Side-chain replacements in a minibinder against an archaeal ArnR1-like winged helix-turn-helix protein

The target, an ArnR1-like winged helix-turn-helix domain-containing protein, had the sequence METRRSKLEIYLEVLKIVKGGTDKPTRIMYQANISWQPLMKILSSMVSQELIEEIDMTSGGRRRDKRTSRIYVITMKGEQVIRYFKGVKDFELKDVNIPL

The starting design, a 76-residue minibinder, had the sequence HEEEEEEEEEEIEILAQEMVRLLREQGIEPSPEILEQIRLLLRKFMRAQRREGEGDFSREEVVEAYAILYIAALRD

The predicted pose of the binder on its target:
Amino acid sequence: METRRSKLEIYLEVLKIVKGGTDKPTRIMYQANISWQPLMKILSSMVSQELIEEIDMTSGGRRRDKRTSRIYVITMKGEQVIRYFKGVKDFELKDVNIPL
Amino acid sequence: HEEEEEEEEEEIEILAQEMVRLLREQGIEPSPEILEQIRLLLRKFMRAQRREGEGDFSREEVVEAYAILYIAALRD
């Protein structure tokens, strides 16, 4: 009985979390229930594919560390991806693998 | 019906070839394992579309969206 989310499920879940307005990576980490390093790889990859945008908030941020002042917001392309997965249930993605 | 199943498999192959083209544009040569996963994903889409009706989405747009997310996960 498989209980772990597939990689594709996790990617779609993170994208949906950002769509919902959660922009701080530490909060995305908690909502998605994943560790920091996997999350940063996911966010970097989704920025590269233009699914989300990274915004530097150093000038107006609540923290003075540049690394903690970056936020993520969904793009139009990211919203479209979510729409086109709407009919596919999350559990249906569990058996779709990403080969090495 | 046999005819419907054959049409579904033909459509999956057409969409899979389009997804393969998109992967190649990103510099990814799909292995047989990747091709199998692409077909599986597209079959899930076809089943979902039949549950909800065909009128809402262009299949070309869906293939592009699926390719974008799959490529993001692959390049992680």

The site was largely helical. Binder helix 3 lay against target Tyr11, Leu12, Gln49, Val81, Tyr84 and Phe85, while helix 2 followed the target from Gly87 to Pro99. All structures and outcomes were computed, and none was measured. Replacements below are in the binder, and the residues they touch are the target's. Each mutant was compared with its parent, the best design up to that point.

The first mutant combined p.Ala65Gly, p.Ile68Ala and p.Leu69Phe in helix 3. Ala65 had touched Val81 and Tyr84, Ile68 had touched Leu51 and Lys77, and Leu69 had rested on Leu8, Leu12, Val81 and Phe85. It came out ahead in the prediction and became the parent. The binder shifted, Gly65 and Ala68 only grazed the target, and Phe69 added Tyr11 to the leucine's partners. The smaller neighbours may have let the ring settle into this hydrophobic patch.

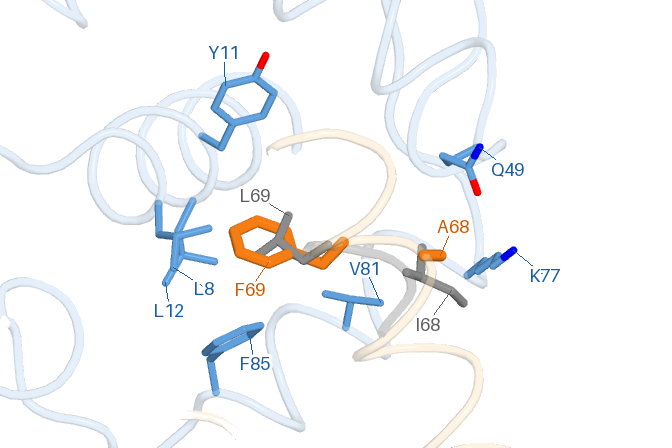
Replacements p.Leu69Phe and p.Ile68Ala near target Tyr11, Lys77 and Phe85, with old side chains gray, new ones orange and target residues blue. The close-ups each come from a single predicted structure, whose polar contacts are dashed; the text follows the consensus of the predictions, so the two can differ.

Next, p.Tyr66Ile and p.Ala72Ile altered a tyrosine that touched Tyr84 and Phe85, hydrogen-bonding to the Tyr84 backbone, and an alanine set against Ser45, Met46 and Gln49. Predicted affinity fell sharply, and no reliable pose emerged. A branched side chain may not have fitted the alanine's space.

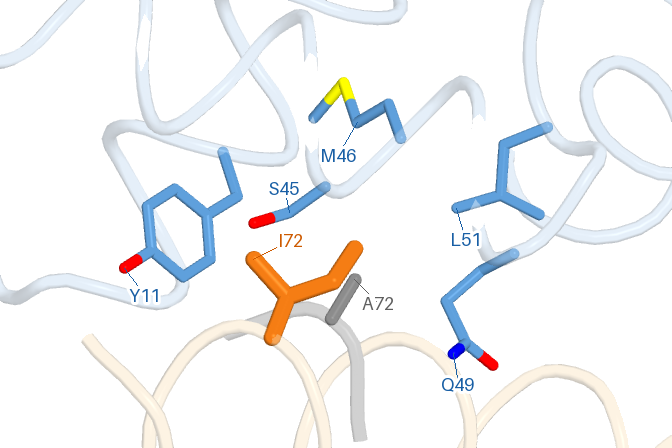
Replacement p.Ala72Ile beside target Ser45, Met46 and Gln49.

The same p.Ala72Ile was then joined by p.Glu33Arg and p.Lys44Arg in helix 2, where Glu33 grazed Asp95 and Lys44 formed a salt bridge with Glu92. Predicted binding was greatly reduced, and the binder's placement was uncertain. The recurrence of Ile72 suggested crowding without proving it.

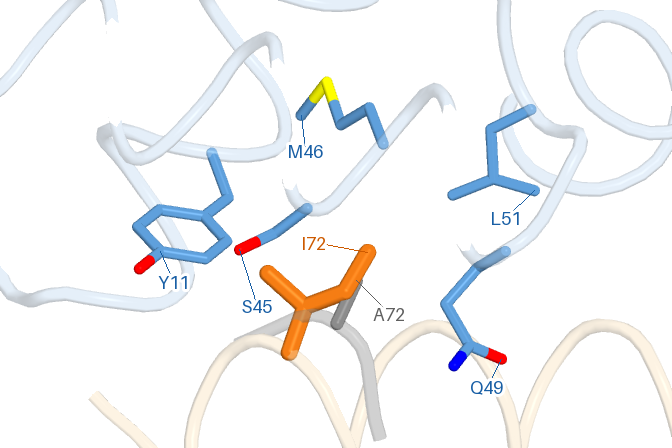
Replacement p.Ala72Ile amid target Tyr11, Ser45 and Gln49.

The pair p.Leu41Val and p.Val62Ile changed a helix 2 contact with Phe85 and Val88 and a helix 3 contact with Tyr84. Predicted affinity rose, and both were carried forward. Each position kept its partners, and binder Glu61 gained a backbone hydrogen bond with Tyr84. Trimming one hydrophobic side chain and enlarging the other perhaps improved the fit.

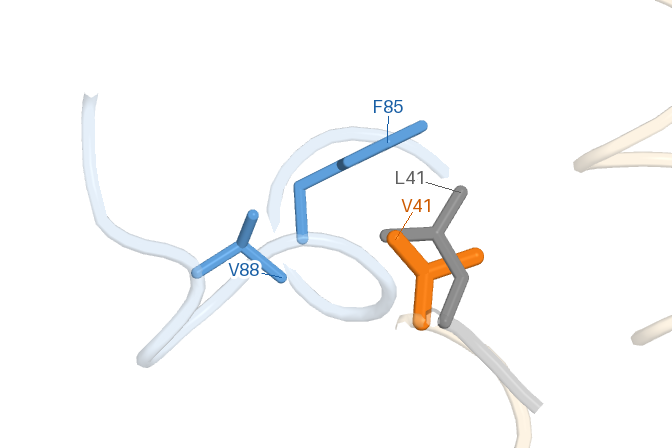
Replacement p.Leu41Val beside target Phe85 and Val88.

In the mutant with p.Ile34Ser, p.Phe45Leu and p.Phe57Glu, the old residues had touched, respectively, Val96, Tyr84, and the group of Gln80, Arg83 and Tyr84. It came out far behind in the prediction. The binder moved, and Ser34 merely brushed Pro99. Leu45 touched Tyr84 and Phe85, while Glu57 stayed on Tyr84 and paired with Arg83. The new salt bridge probably could not repay the lost hydrophobic surface.

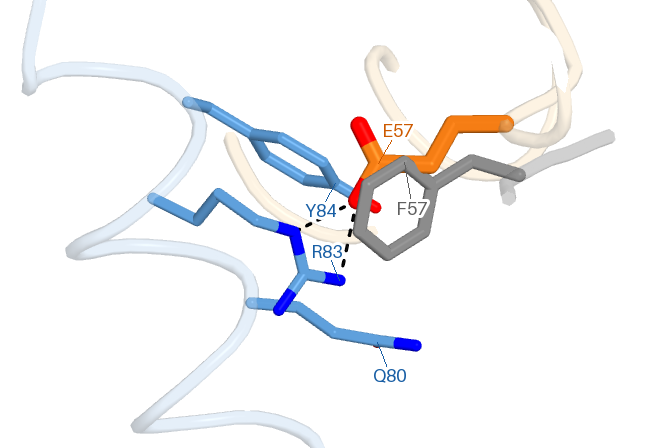
Replacement p.Phe57Glu beside target Gln80, Arg83 and Tyr84.

Near the binder's C-terminus, p.Ile71Asp, p.Ala72Tyr and p.Asp76Leu changed Ile71 on Gln49, the closely set Ala72, and Asp76, which skimmed Lys7. This mutant was much less likely to bind, by the model, and had no dependable pose. Bulk at position 72 was again suspect, as was exchanging a hydrophobic contact for a charge at 71.

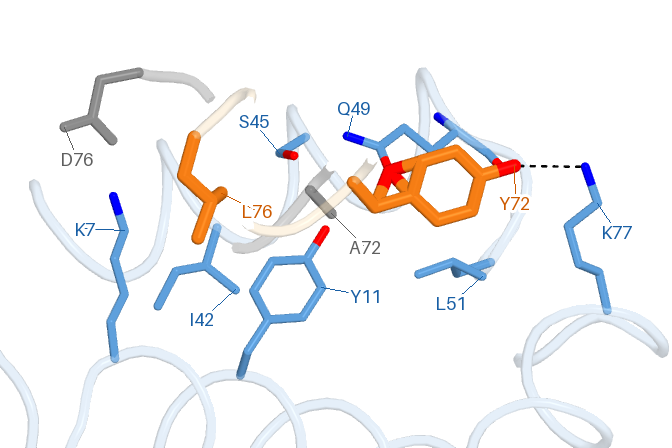
Replacements p.Ala72Tyr and p.Asp76Leu near target Lys7, Ser45 and Gln49.

Another mutant carried p.Glu52Gln, p.Asp56Glu and p.Phe69Val. Glu52 had grazed Lys86, loop residue Asp56 had formed a salt bridge with Arg83, and Phe69 had occupied the hydrophobic patch. Predicted binding was strongly reduced, with the pose unresolved. Valine was probably too short to fill the patch.

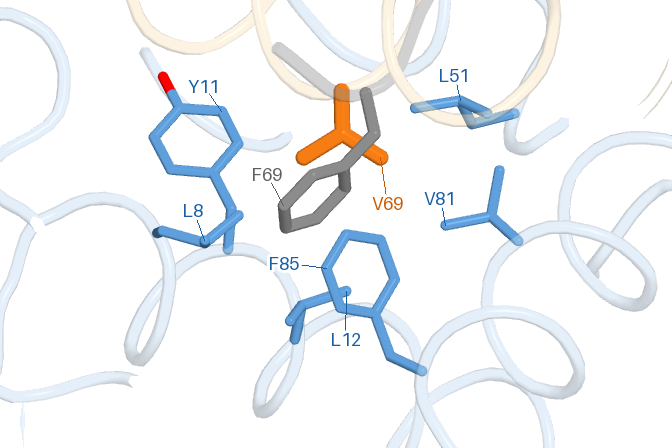
Replacement p.Phe69Val among target Tyr11, Leu12, Val81 and Phe85.

The replacement p.Asp56Glu reappeared with p.Gln37Ile and p.Arg75Tyr, at residues that had rested on Leu93 and skimmed Gln49, respectively. The set was predicted to be very harmful, and no trustworthy complex formed. Isoleucine, branched close to the backbone, may have suited helix 2 poorly, although the longer acid at 56 remained a candidate.

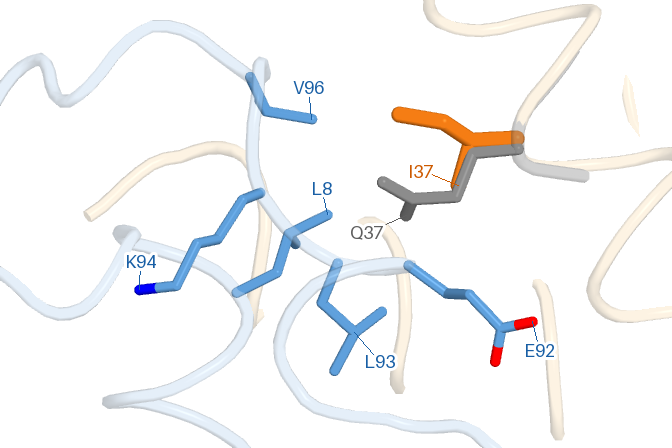
Replacement p.Gln37Ile, laid onto the parent's pose, near target Leu93 and Val96.

With p.Glu61Phe and p.Phe69Tyr, the changes fell on the residue hydrogen-bonded to Tyr84 and on the ring in the patch. Predicted affinity dropped steeply, leaving the placement in doubt. Burying a hydroxyl among hydrophobic side chains could have been costly, though Phe61 may have contributed.

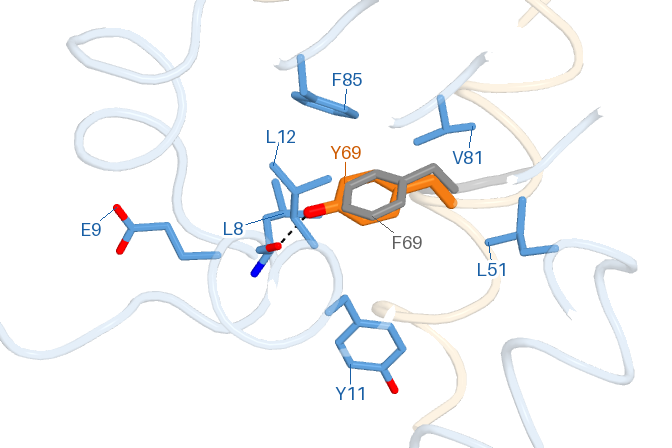
Replacement p.Phe69Tyr among target Leu8, Leu12 and Phe85.

The combination p.Asp56Ile, p.Tyr66Phe and p.Ala68Thr altered the partner of Arg83, the tyrosine on Tyr84 and Phe85, and an alanine just reaching Gln49, Leu51 and Lys77. It finished far behind in the prediction, without a credible pose. Isoleucine could not form the salt bridge, and threonine may have crowded position 68.

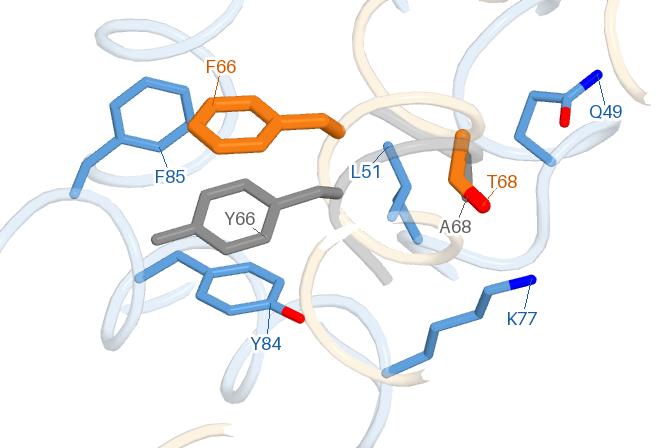
Replacements p.Tyr66Phe and p.Ala68Thr near target Leu51, Lys77, Tyr84 and Phe85.

Two residues that shared Phe85 as a partner were changed by p.Val41Ile and p.Phe69Ser. Predicted binding was severely reduced, and the binder found no settled position. Small, polar serine presumably left the patch unfilled, a more drastic change than the added carbon at 41.

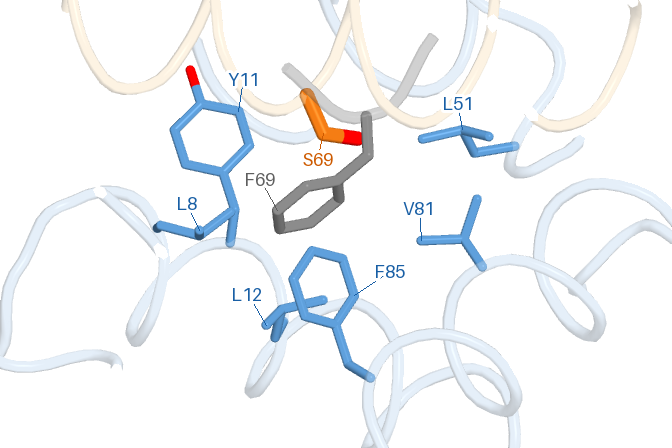
Replacement p.Phe69Ser among target Tyr11, Val81 and Phe85.

Then came p.Asp56Gln, p.Ile71Tyr and p.Arg75Pro, affecting the Arg83 salt bridge and the firm and faint contacts, respectively, with Gln49. The mutant was far less likely to bind, by the model. With no reliable pose, lost charge, added bulk and proline's constraint on the backbone could not be told apart.

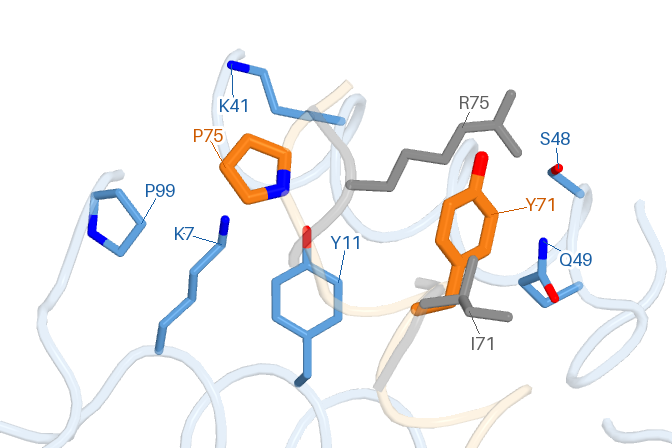
Replacements p.Arg75Pro and p.Ile71Tyr, laid onto the parent's pose, near target Ser48 and Gln49.

The replacements p.Ile62Leu and p.Phe69Ala changed the helix 3 residues on Tyr84 and in the patch. Predicted affinity fell heavily, and the pose was indeterminate. Like valine and serine, alanine probably left a cavity where the ring had been.

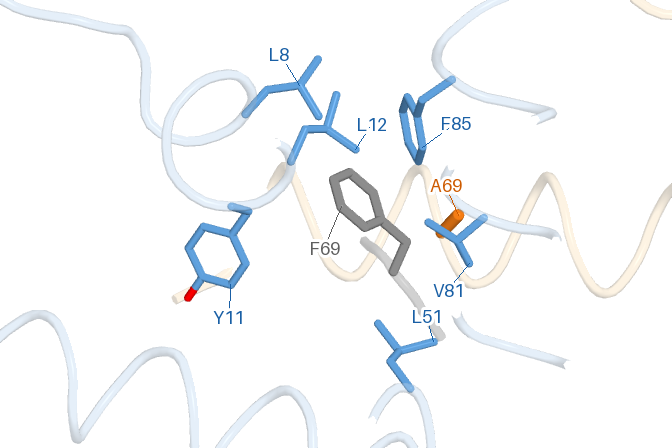
Replacement p.Phe69Ala among target Leu12, Val81 and Phe85.

A further mutant combined p.Gln37Ser, p.Leu40Ile and p.Ala73Lys. Gln37 had touched Leu93, Leu40 had touched Glu92, and Ala73 had lain on Tyr11 with a backbone hydrogen bond to Lys7. Together they were predicted to be highly harmful, and no convincing arrangement appeared. Lysine may have been too long for position 73, or repelled by Lys7.

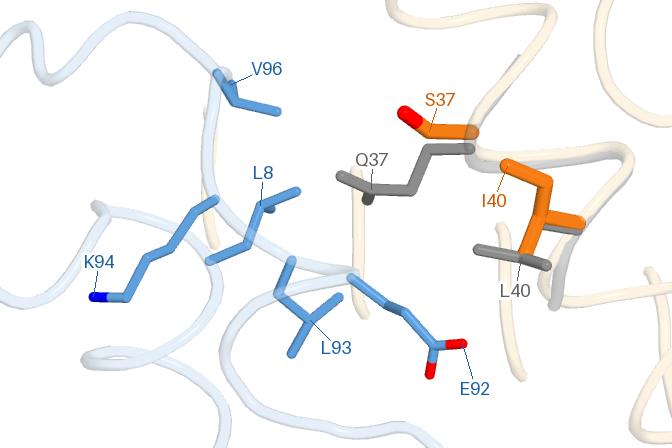
Replacements p.Gln37Ser and p.Leu40Ile, laid onto the parent's pose, near target Glu92 and Leu93.

In the pair p.Gln37Asn and p.Glu64Arg, the original residues had contacted Leu93 and formed a salt bridge with Lys77, respectively. Predicted binding was greatly reduced. Asn37 touched Val96 and hydrogen-bonded to the Glu92 backbone, while Arg64 scarcely reached Lys77. Turning an attractive charge pair into a repulsive one was a likely cause, alongside the lost Leu93 contact.

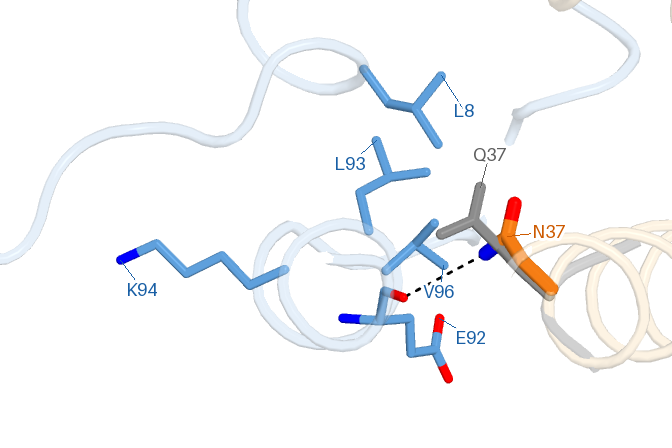
Replacement p.Gln37Asn near target Glu92, Leu93 and Val96.

Those two positions changed again in p.Gln37Tyr and p.Glu64Tyr, with p.Phe57Asp replacing the ring on Gln80, Arg83 and Tyr84. The mutant came out far behind in the prediction and could not be placed with confidence. Losing both Phe57 and the acid at 64 echoed earlier setbacks and plausibly mattered.

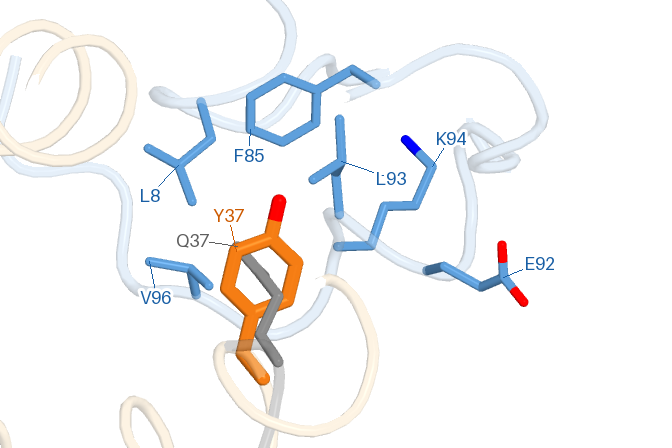
Replacement p.Gln37Tyr, laid onto the parent's pose, near target Leu8, Leu93 and Val96.

The next set was p.Lys44Arg, p.Ala73Leu and p.Arg75Glu. Lys44 had touched Val88, bonded to the Gly87 backbone and paired with Glu92; Ala73 had met Lys7 and Tyr11, and Arg75 had skimmed Gln49. Predicted affinity fell sharply, with no secure pose. Leucine may have crowded Tyr11, or arginine may have failed to match the lysine's geometry.

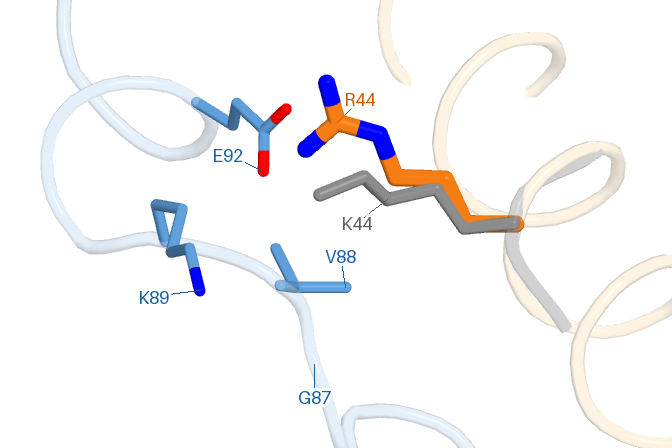
Replacement p.Lys44Arg, laid onto the parent's pose, near target Gly87, Val88 and Glu92.

The combination p.Glu33Lys, p.Gln37Leu and p.Tyr66Leu changed a glutamate that by then lacked a steady partner, the glutamine on Leu93, and the tyrosine on Tyr84 and Phe85. Predicted binding was improved, and all three were kept. Lys33 formed a salt bridge with Asp95 and touched Val96, Leu37 spanned Leu93 and Val96, and Leu66 retained both aromatic partners without the hydrogen bond. Binder Phe69 exchanged Leu8 for Leu51. Complementary charge and added hydrophobic contact probably helped, though no single replacement could be credited.

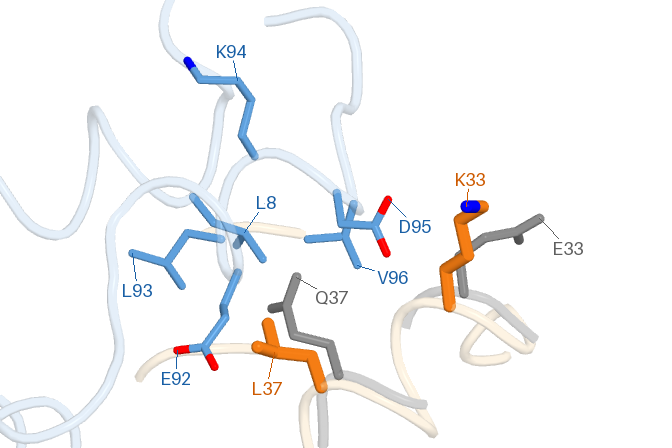
Replacements p.Gln37Leu and p.Glu33Lys beside target Leu93, Asp95 and Val96.

This mutant was the best overall, with a confidently modelled interface and predicted binding far above that of the start. It carried p.Glu33Lys, p.Gln37Leu, p.Leu41Val, p.Val62Ile, p.Ala65Gly, p.Tyr66Leu, p.Ile68Ala and p.Leu69Phe, giving the sequence HEEEEEEEEEEIEILAQEMVRLLREQGIEPSPKILELIRLVLRKFMRAQRREGEGDFSREEIVEGLAAFYIAALRD

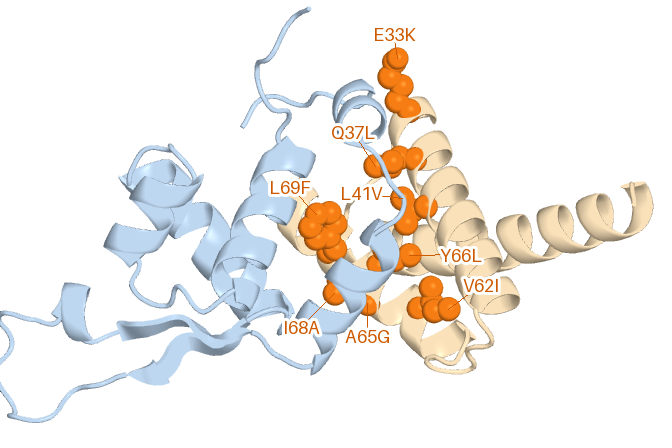
The final complex, with the target pale blue, the binder pale orange and side chains that differ from the start as orange spheres.

The predictions favored a hydrophobic interface centred on binder Phe69, set among target Tyr11, Leu12, Leu51, Val81 and Phe85, with small residues at binder positions 65, 68, 72 and 73. They favored binder Phe45, Phe57, Ile62 and Leu66 around target Tyr84, Val41 against target Phe85 and Val88, and Ile34 and Leu37 by target Val96. Charge was best placed opposite its complement, with binder Lys33, Lys44 and Glu64 facing target Asp95, Glu92 and Lys77. They disfavored smaller or polar residues at 69, bulk at 72 or 73, an acid at 57 and loss of the acid at 64. Because every mutant carried several replacements, each preference remained an inference.